The target is acylphosphatase from Pisciglobus halotolerans.

Target sequence: MLITWINKLRKKIAPAPAVDPKEFKTKGDHRQMKKVRILVKGMVQGVGFRYTTKMLADKLGIAGIVRNENDGSVYIEANGSPERIDAFIDGIKRSPSPSASVEDVTVEEDESIEERMNFTVTN

Starting minibinder sequence: SYDPKLLYRILRIIRKYLKKLKNAKDPGARKKLIDKIYPLMLEFFPNIEEYNEDIKRTTDPEEKKRKERTKEELKARMEKYVDEFVKLRAQ

A model of the two together, with the target as the first chain:
Amino acid sequence: MLITWINKLRKKIAPAPAVDPKEFKTKGDHRQMKKVRILVKGMVQGVGFRYTTKMLADKLGIAGIVRNENDGSVYIEANGSPERIDAFIDGIKRSPSPSASVEDVTVEEDESIEERMNFTVTN
Amino acid sequence: SYDPKLLYRILRIIRKYLKKLKNAKDPGARKKLIDKIYPLMLEFFPNIEEYNEDIKRTTDPEEKKRKERTKEELKARMEKYVDEFVKLRAQ
Repeated sequence: MLITWINKLRKKIAPAPAVDPKEFKTKGDHRQMKKVRILVKGMVQGVGFRYTTKMLADKLGIAGIVRNENDGSVYIEANGSPERIDAFIDGIKRSPSPSASVEDVTVEEDESIEERMNFTVTN
Repeated sequence: SYDPKLLYRILRIIRKYLKKLKNAKDPGARKKLIDKIYPLMLEFFPNIEEYNEDIKRTTDPEEKKRKERTKEELKARMEKYVDEFVKLRAQ
């Protein structure tokens, strides 16, 4: 029931379909894959941060997840080429959301992270 | 448990940008405002889902009823803002 209501509203707010082909690949050659955990602290929940992070990731060809943590922080896992991961981290540090205030960004490389094909917002 | 303050924060920011969009005539300024509103609206959905899960876990009948009423109020405000957003974007 709630999911039906959500899907109705998501459809209403969706932008017109884009005809511009975007990058369809989110990863390069295996020898160039970088995997990171990112923890973001600040005024980062309830300010559009997760979805502006997804928009940034999609623009850069980064796969992964983003979610809110109980302590008010935002947690991210990301995989992509080293250059794209570095650009993504830089974008996070500058804040992808104009309503957010990023106060601290901790980055850890971790090869055990699941390699993903797209970037999703999780609960 | 989930604190609905995040839902109210999202709605407050959306309302602020909708007021600005209503008065904006420059196409570039309008696009910037639309691009700010859209991810805030998307952010509302996982937060209302989490609130709904908190309601399911609430055992006290009176507290549960109060939370359900709050949820319906929040949904109604969001619907109003979505309708306004769609109308303003089409201008």

All structures and outcomes described here are model predictions, with no experimental test behind them.

## Variant 1: positions 79 and 83

The edits p.Glu79Arg and p.Asp83Tyr remove two acids from binder helix 3. Glu79 hydrogen-bonds to target Trp5 and rests against Leu9, while Asp83 forms a salt bridge with target Lys12. The variant ranks far lower than the starting design, which remains the reference. No reliable pose emerges, possibly because the binder loses charge complementarity with a lysine-bearing target helix.

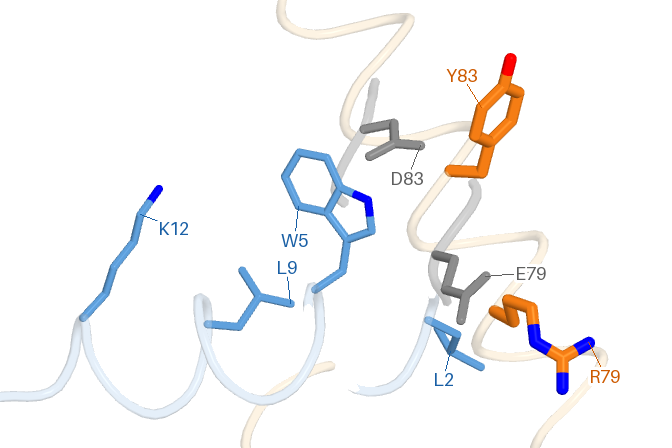
The edits p.Glu79Arg and p.Asp83Tyr near target Trp5, Leu9 and Lys12, with old side chains gray, new ones orange and target residues blue. The close-ups each come from a single predicted structure, whose polar contacts are dashed; only those that persist from model to model count as bonds in the text.

## Variant 2: positions 10 and 43

Here p.Ile10Asn replaces a contact with target Gly46, and p.Glu43Arg reverses a charge that lies against target Gly48 and pairs with Arg50. The ranking is essentially unchanged, and the reference stays. The binder shifts, and neither new residue engages the target consistently. These losses leave the tie unexplained.

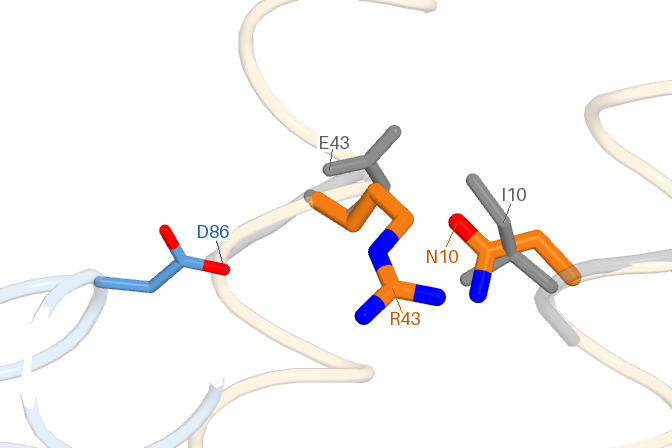
The edits p.Glu43Arg and p.Ile10Asn, with the old binder superposed on the new pose and target Asp86 drawn.

## Variant 3: positions 42, 46, 78 and 85

This variant combines p.Leu42Met, p.Pro46Asp, p.Met78Leu and p.Phe85Tyr. The original residues touch, respectively, target Tyr51, Arg50 with Tyr51, Trp5 and Ile13. It comes out level with the reference and is not kept. Binder Asp46 forms a salt bridge to Arg50 and a hydrogen bond to Tyr51, but binder Glu43 loses its own bridge to Arg50, so one ion pair may simply replace another.

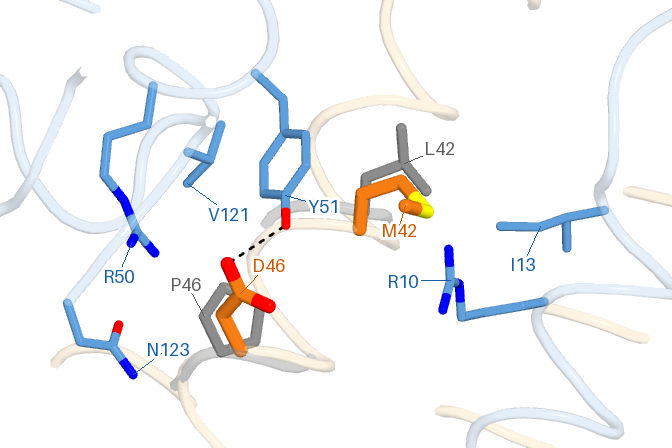
The edits p.Pro46Asp and p.Leu42Met near target Arg10, Arg50 and Tyr51.

## Variant 4: positions 9, 38, 42 and 85

The edits are p.Arg9Asp, p.Tyr38Phe, p.Leu42Val and p.Phe85Ser. Binder Arg9 hydrogen-bonds to the target's Gln45 backbone, and the other three cover target Ile13, Pro15, Tyr51 and Met55. The variant falls far behind in the prediction, and the model cannot place it with confidence. Losing both a hydrogen-bond donor and nonpolar bulk may be responsible.

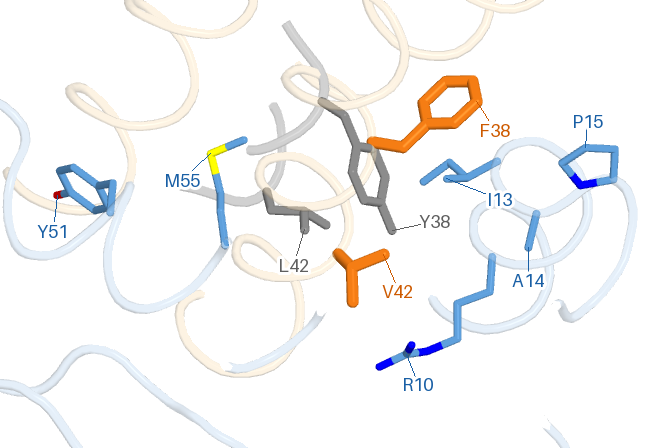
The edits p.Tyr38Phe and p.Leu42Val near target Ile13, Pro15, Tyr51 and Met55.

## Variant 5: positions 10 and 46

With p.Ile10Ala and p.Pro46Leu, the binder changes residues that touch target Gly46 and the Arg50–Tyr51 pair, respectively. Ranking far higher, this variant becomes the reference. Binder Leu46 keeps both contacts and reaches target Val121. Ala10 only grazes Gly46, while its neighbor Arg9 gains target Val47. Leucine may extend the nonpolar contact and suit helix 2 better than proline, and alanine may ease crowding, but their contributions cannot be separated.

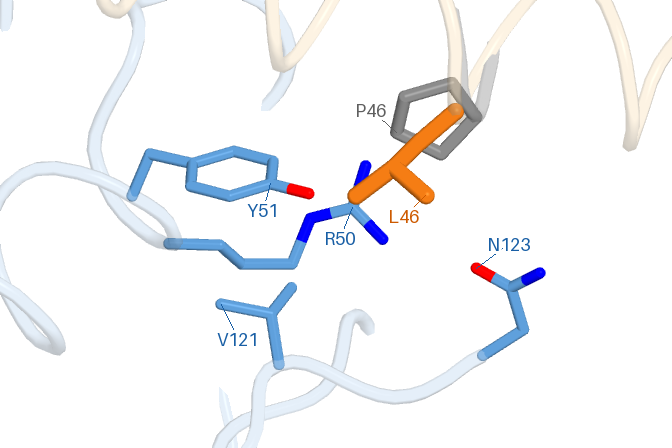
The edit p.Pro46Leu beside target Arg50, Tyr51 and Val121.

## Variant 6: positions 40 and 43

The edit p.Leu40Met alters a contact with target Val47. Its partner, p.Glu43Ile, removes a residue that now hydrogen-bonds to the target backbone from Val47 to Phe49 and pairs with Arg50. The result ranks far below the reference, with no dependable pose. Isoleucine cannot make those side-chain bonds, a plausible cost, although the methionine may also matter.

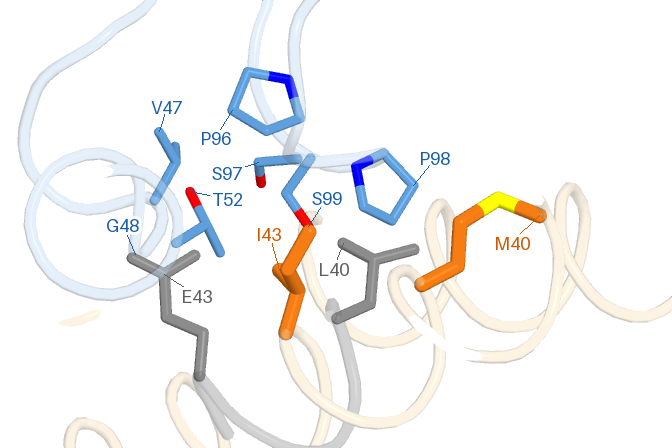
The edits p.Glu43Ile and p.Leu40Met near target Val47, Gly48 and Thr52.

## Variant 7: positions 40, 49, 78 and 85

Together, p.Leu40Ala, p.Glu49Met, p.Met78Ile and p.Phe85Tyr change residues lying against target Val47, Ile6, Trp5 and Ile13, in that order. The prediction puts this variant far behind. The last three positions keep their partners, and Met49 adds target Ile3, but Ala40 no longer reaches Val47. Binder Tyr17 also loses its hydrogen bond to target Ser99, suggesting a looser fit around the shortened side chain.

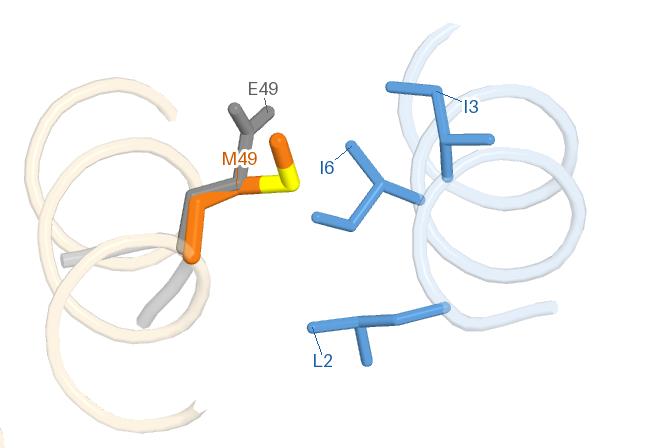
The edit p.Glu49Met beside target Leu2, Ile3 and Ile6.

## Variant 8: positions 9 and 38

The edit p.Arg9Leu removes a side chain that lies along target Met43 and Val47 and bonds to the Gln45 backbone, while p.Tyr38Trp enlarges a ring touching target Ile13, Pro15 and Met55. This pair ranks much lower. Binder Leu9 merely brushes the target loop, and Trp38 loses Pro15. Leucine probably lacks the reach and polar tip that the loop favors.

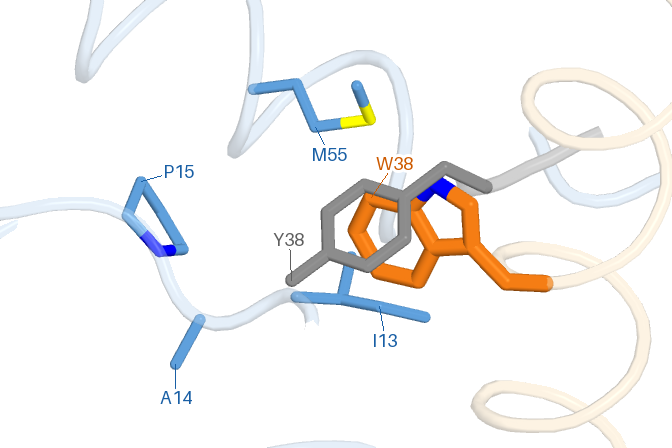
The edit p.Tyr38Trp near target Ile13, Pro15 and Met55.

## Variant 9: positions 9 and 75

Binder Arg9, with the same loop contacts, changes through p.Arg9Gln, and p.Lys75Leu replaces a residue lying on target Leu2 and Trp5. The variant comes out far behind. Binder Gln9 preserves the backbone hydrogen bond but loses target Met43 and Val47, whereas Leu75 retains its partners. Arginine's length or charge may therefore matter alongside its hydrogen bonding.

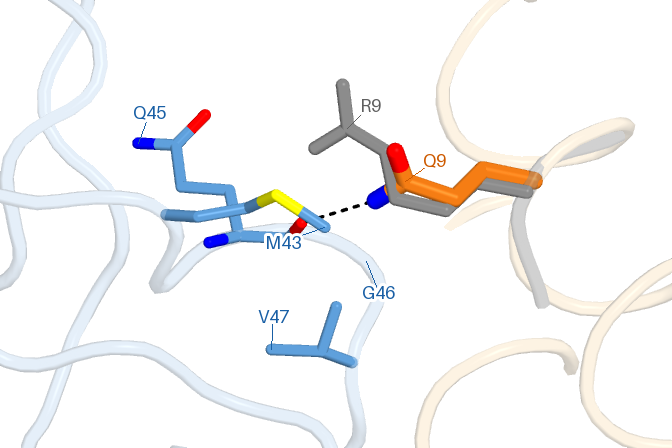
The edit p.Arg9Gln near target Met43, Gln45, Gly46 and Val47.

## Variant 10: positions 6, 45, 49 and 82

The edits are p.Leu6Ser, p.Phe45Met, p.Glu49Arg and p.Val82Tyr. Binder Leu6 touches target Gln45 and Gly46, and the others cover the target's N-terminal helix from Trp5 to Ile13. The variant ranks far lower. Binder Met45 loses target Leu9 and Arg10, Arg49 leaves Ile6, and Tyr82 trades Leu9, Lys12 and Ile13 for Trp5. The new shapes seem to fit this helix poorly.

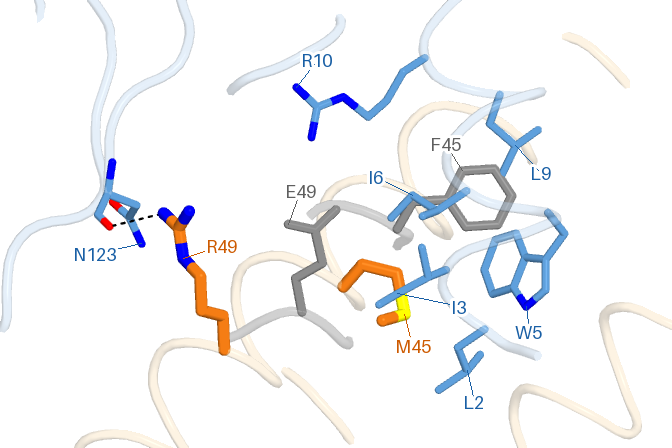
The edits p.Phe45Met and p.Glu49Arg near target Trp5, Ile6, Leu9, Arg10 and Asn123.

## Variant 11: positions 38, 42, 47 and 85

This variant carries p.Tyr38His, p.Leu42Asn, p.Asn47Asp and p.Phe85Trp. Binder Tyr38 touches target Ile13, Pro15 and Met55, Leu42 touches Tyr51, Asn47 hydrogen-bonds to Arg50, and Phe85 rests on Ile13. It comes out ahead in the prediction and becomes the reference. Binder His38 bonds to the target's Ile13 backbone and Asp47 forms a salt bridge with Arg50, while Asn42 and Trp85 keep their partners. The added polar pairing plausibly helps, though no edit is isolated.

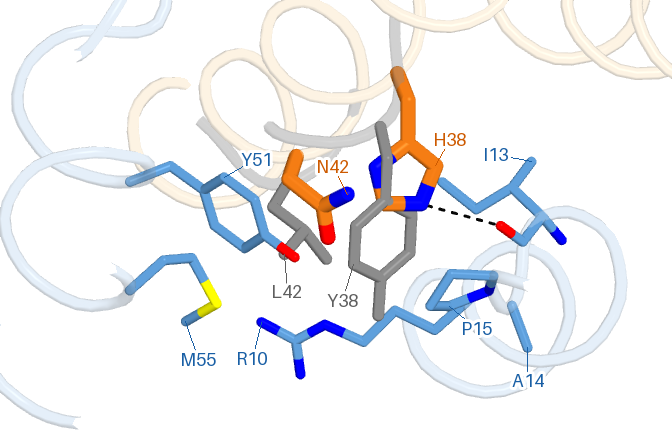
The edits p.Tyr38His and p.Leu42Asn near target Ile13, Pro15 and Tyr51.

## Variant 12: positions 40 and 79

Here p.Leu40Asn changes the contact with target Val47, and p.Glu79Arg removes the acid that bonds to target Trp5 and touches Leu9. The variant ranks lower. Binder Asn40 finds a hydrogen bond to target Ser99 but leaves Val47, and Arg79 only skims its former partners. The new bond apparently fails to repay these losses.

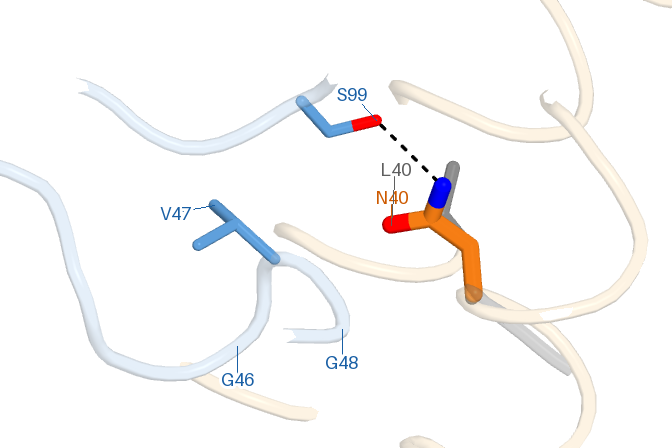
The edit p.Leu40Asn near target Val47, Gly48 and Ser99.

## Variant 13: positions 42 and 79

The edits p.Asn42Val and p.Glu79His replace a residue against target Tyr51 and the hydrogen-bond partner of target Trp5. This combination comes out behind. Binder Val42 adds target Ile13, but His79 touches only Leu2, and binder His38 loses its bond to the target backbone. The missing hydrogen bonds may outweigh the added packing.

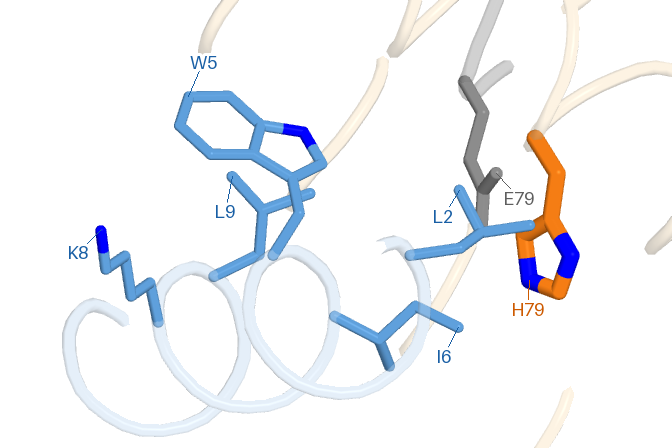
The edit p.Glu79His near target Leu2, Trp5 and Leu9.

## Variant 14: positions 43 and 49

The edit p.Glu43Asp shortens an acid that pairs with target Arg50 and bonds to the backbone of Arg50 and Tyr51, while p.Glu49Gln neutralizes one touching target Ile6. The variant ranks higher and takes over as the reference. Binder Asp43 keeps the salt bridge and hydrogen-bonds along the backbone from Gly48 to Tyr51, and Gln49 stays on Ile6. The shorter acid probably fits better against the amide groups exposed where this target helix begins, although Gln49 may contribute.

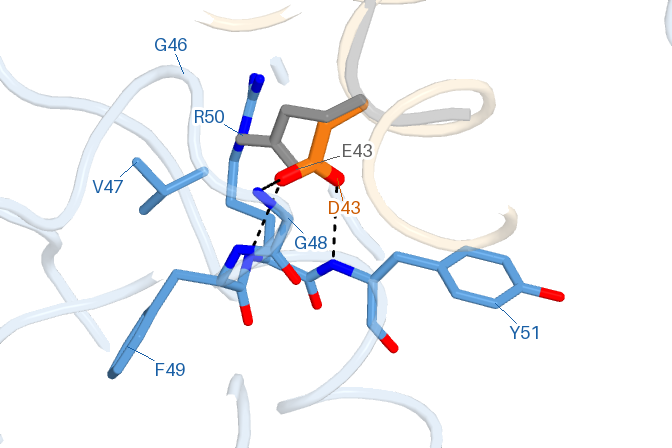
The edit p.Glu43Asp beside target Gly48, Phe49, Arg50 and Tyr51.

## Variant 15: positions 39 and 79

In this variant, p.Pro39Leu enlarges a residue seated against target Gly48, Tyr51 and Thr52, and p.Glu79Gln neutralizes an acid now paired with target Lys8 as well as Trp5. The prediction places it far behind. Binder Leu39 touches target Met55 instead, and Gln79 keeps the Trp5 hydrogen bond but loses the salt bridge. Either the bulk or the lost charge could be responsible.

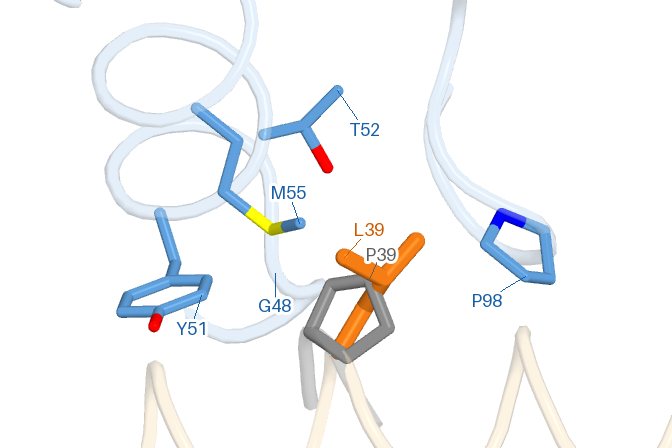
The edit p.Pro39Leu near target Gly48, Tyr51, Thr52 and Met55.

## Variant 16: positions 6 and 50

The edit p.Leu6Arg replaces a contact with target Gln45 and Gly46, and p.Glu50Ser changes a residue just within reach of target Asn123. The variant ranks about level, leaving the reference in place. Binder Arg6 hydrogen-bonds to Gln45 but gives up Gly46, and Ser50 has no lasting partner. Small gains and losses appear to cancel.

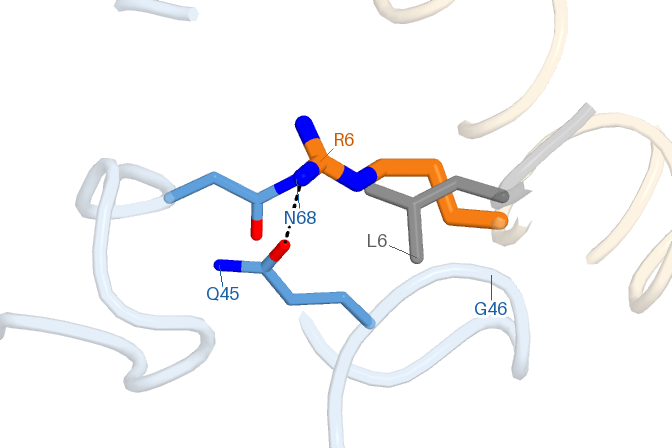
The edit p.Leu6Arg near target Gln45, Gly46 and Asn68.

## Variant 17: positions 40 and 45

The edits p.Leu40Thr and p.Phe45Ile shrink the residue on target Val47 and the ring spanning target Trp5, Ile6, Leu9, Arg10 and Ile13. This variant ranks far lower. Binder Thr40 makes only glancing contact, and Ile45 retains just Ile6 and Arg10. Both smaller, branched side chains probably leave nonpolar surface uncovered.

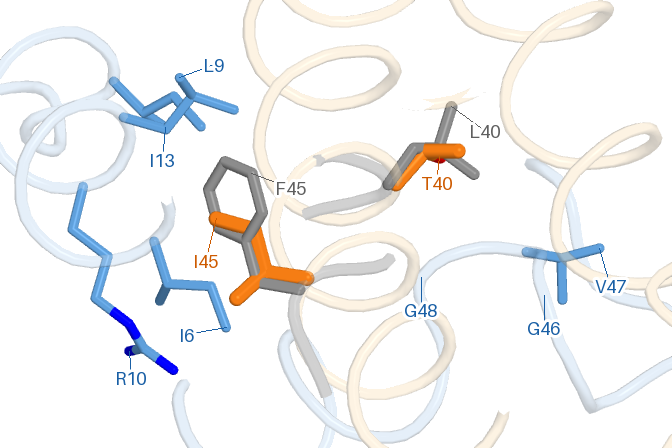
The edits p.Phe45Ile and p.Leu40Thr near target Ile6, Leu9, Arg10, Ile13 and Val47.

## The resulting design

Variant 14 is the best overall, ranking far above the start with a confidently predicted interface. It carries p.Ile10Ala, p.Tyr38His, p.Leu42Asn, p.Glu43Asp, p.Pro46Leu, p.Asn47Asp, p.Glu49Gln and p.Phe85Trp.

Final sequence: SYDPKLLYRALRIIRKYLKKLKNAKDPGARKKLIDKIHPLMNDFFLDIQEYNEDIKRTTDPEEKKRKERTKEELKARMEKYVDEWVKLRAQ

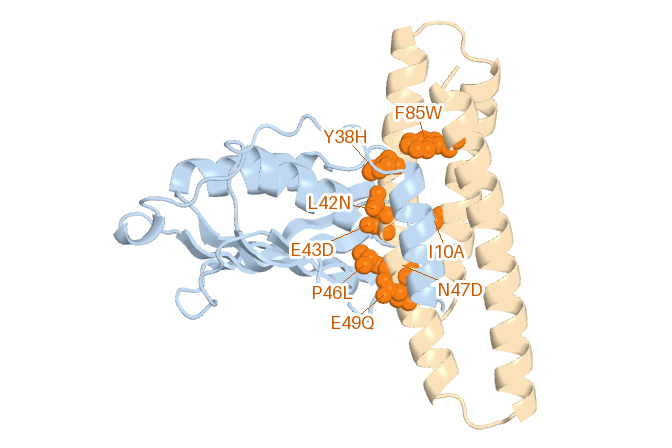
The final complex, with the target pale blue, the binder pale orange and side chains that differ from the start as orange spheres.

Because every variant combines edits, preferences at single positions remain inferences. Along the target's N-terminal helix, the predictions favor nonpolar cover flanked by polar partners. Binder Phe45 supplies a broad ring, Val82 a compact side chain against Leu9 and Ile13, and His38 a hydrogen bond to the Ile13 backbone. Binder Glu79 and Asp83 pair with target Lys8 and Lys12.

Around target Gln45 to Tyr51, the predictions favor a long, hydrogen-bonding arginine at binder position 9, a compact proline at 39 and leucines at 40 and 46, against Val47 and Val121. Aspartates at 43 and 47 pair with Arg50, and the first also engages the exposed backbone. Binder positions 6 and 50 appear more tolerant.

The changes to avoid are replacements of binder Arg9, Leu40, Phe45 or Glu79, since every variant that alters one ranks lower. Extra bulk at 39 or 82 and a nonpolar residue at 43 also warrant caution, though each rests on a single variant.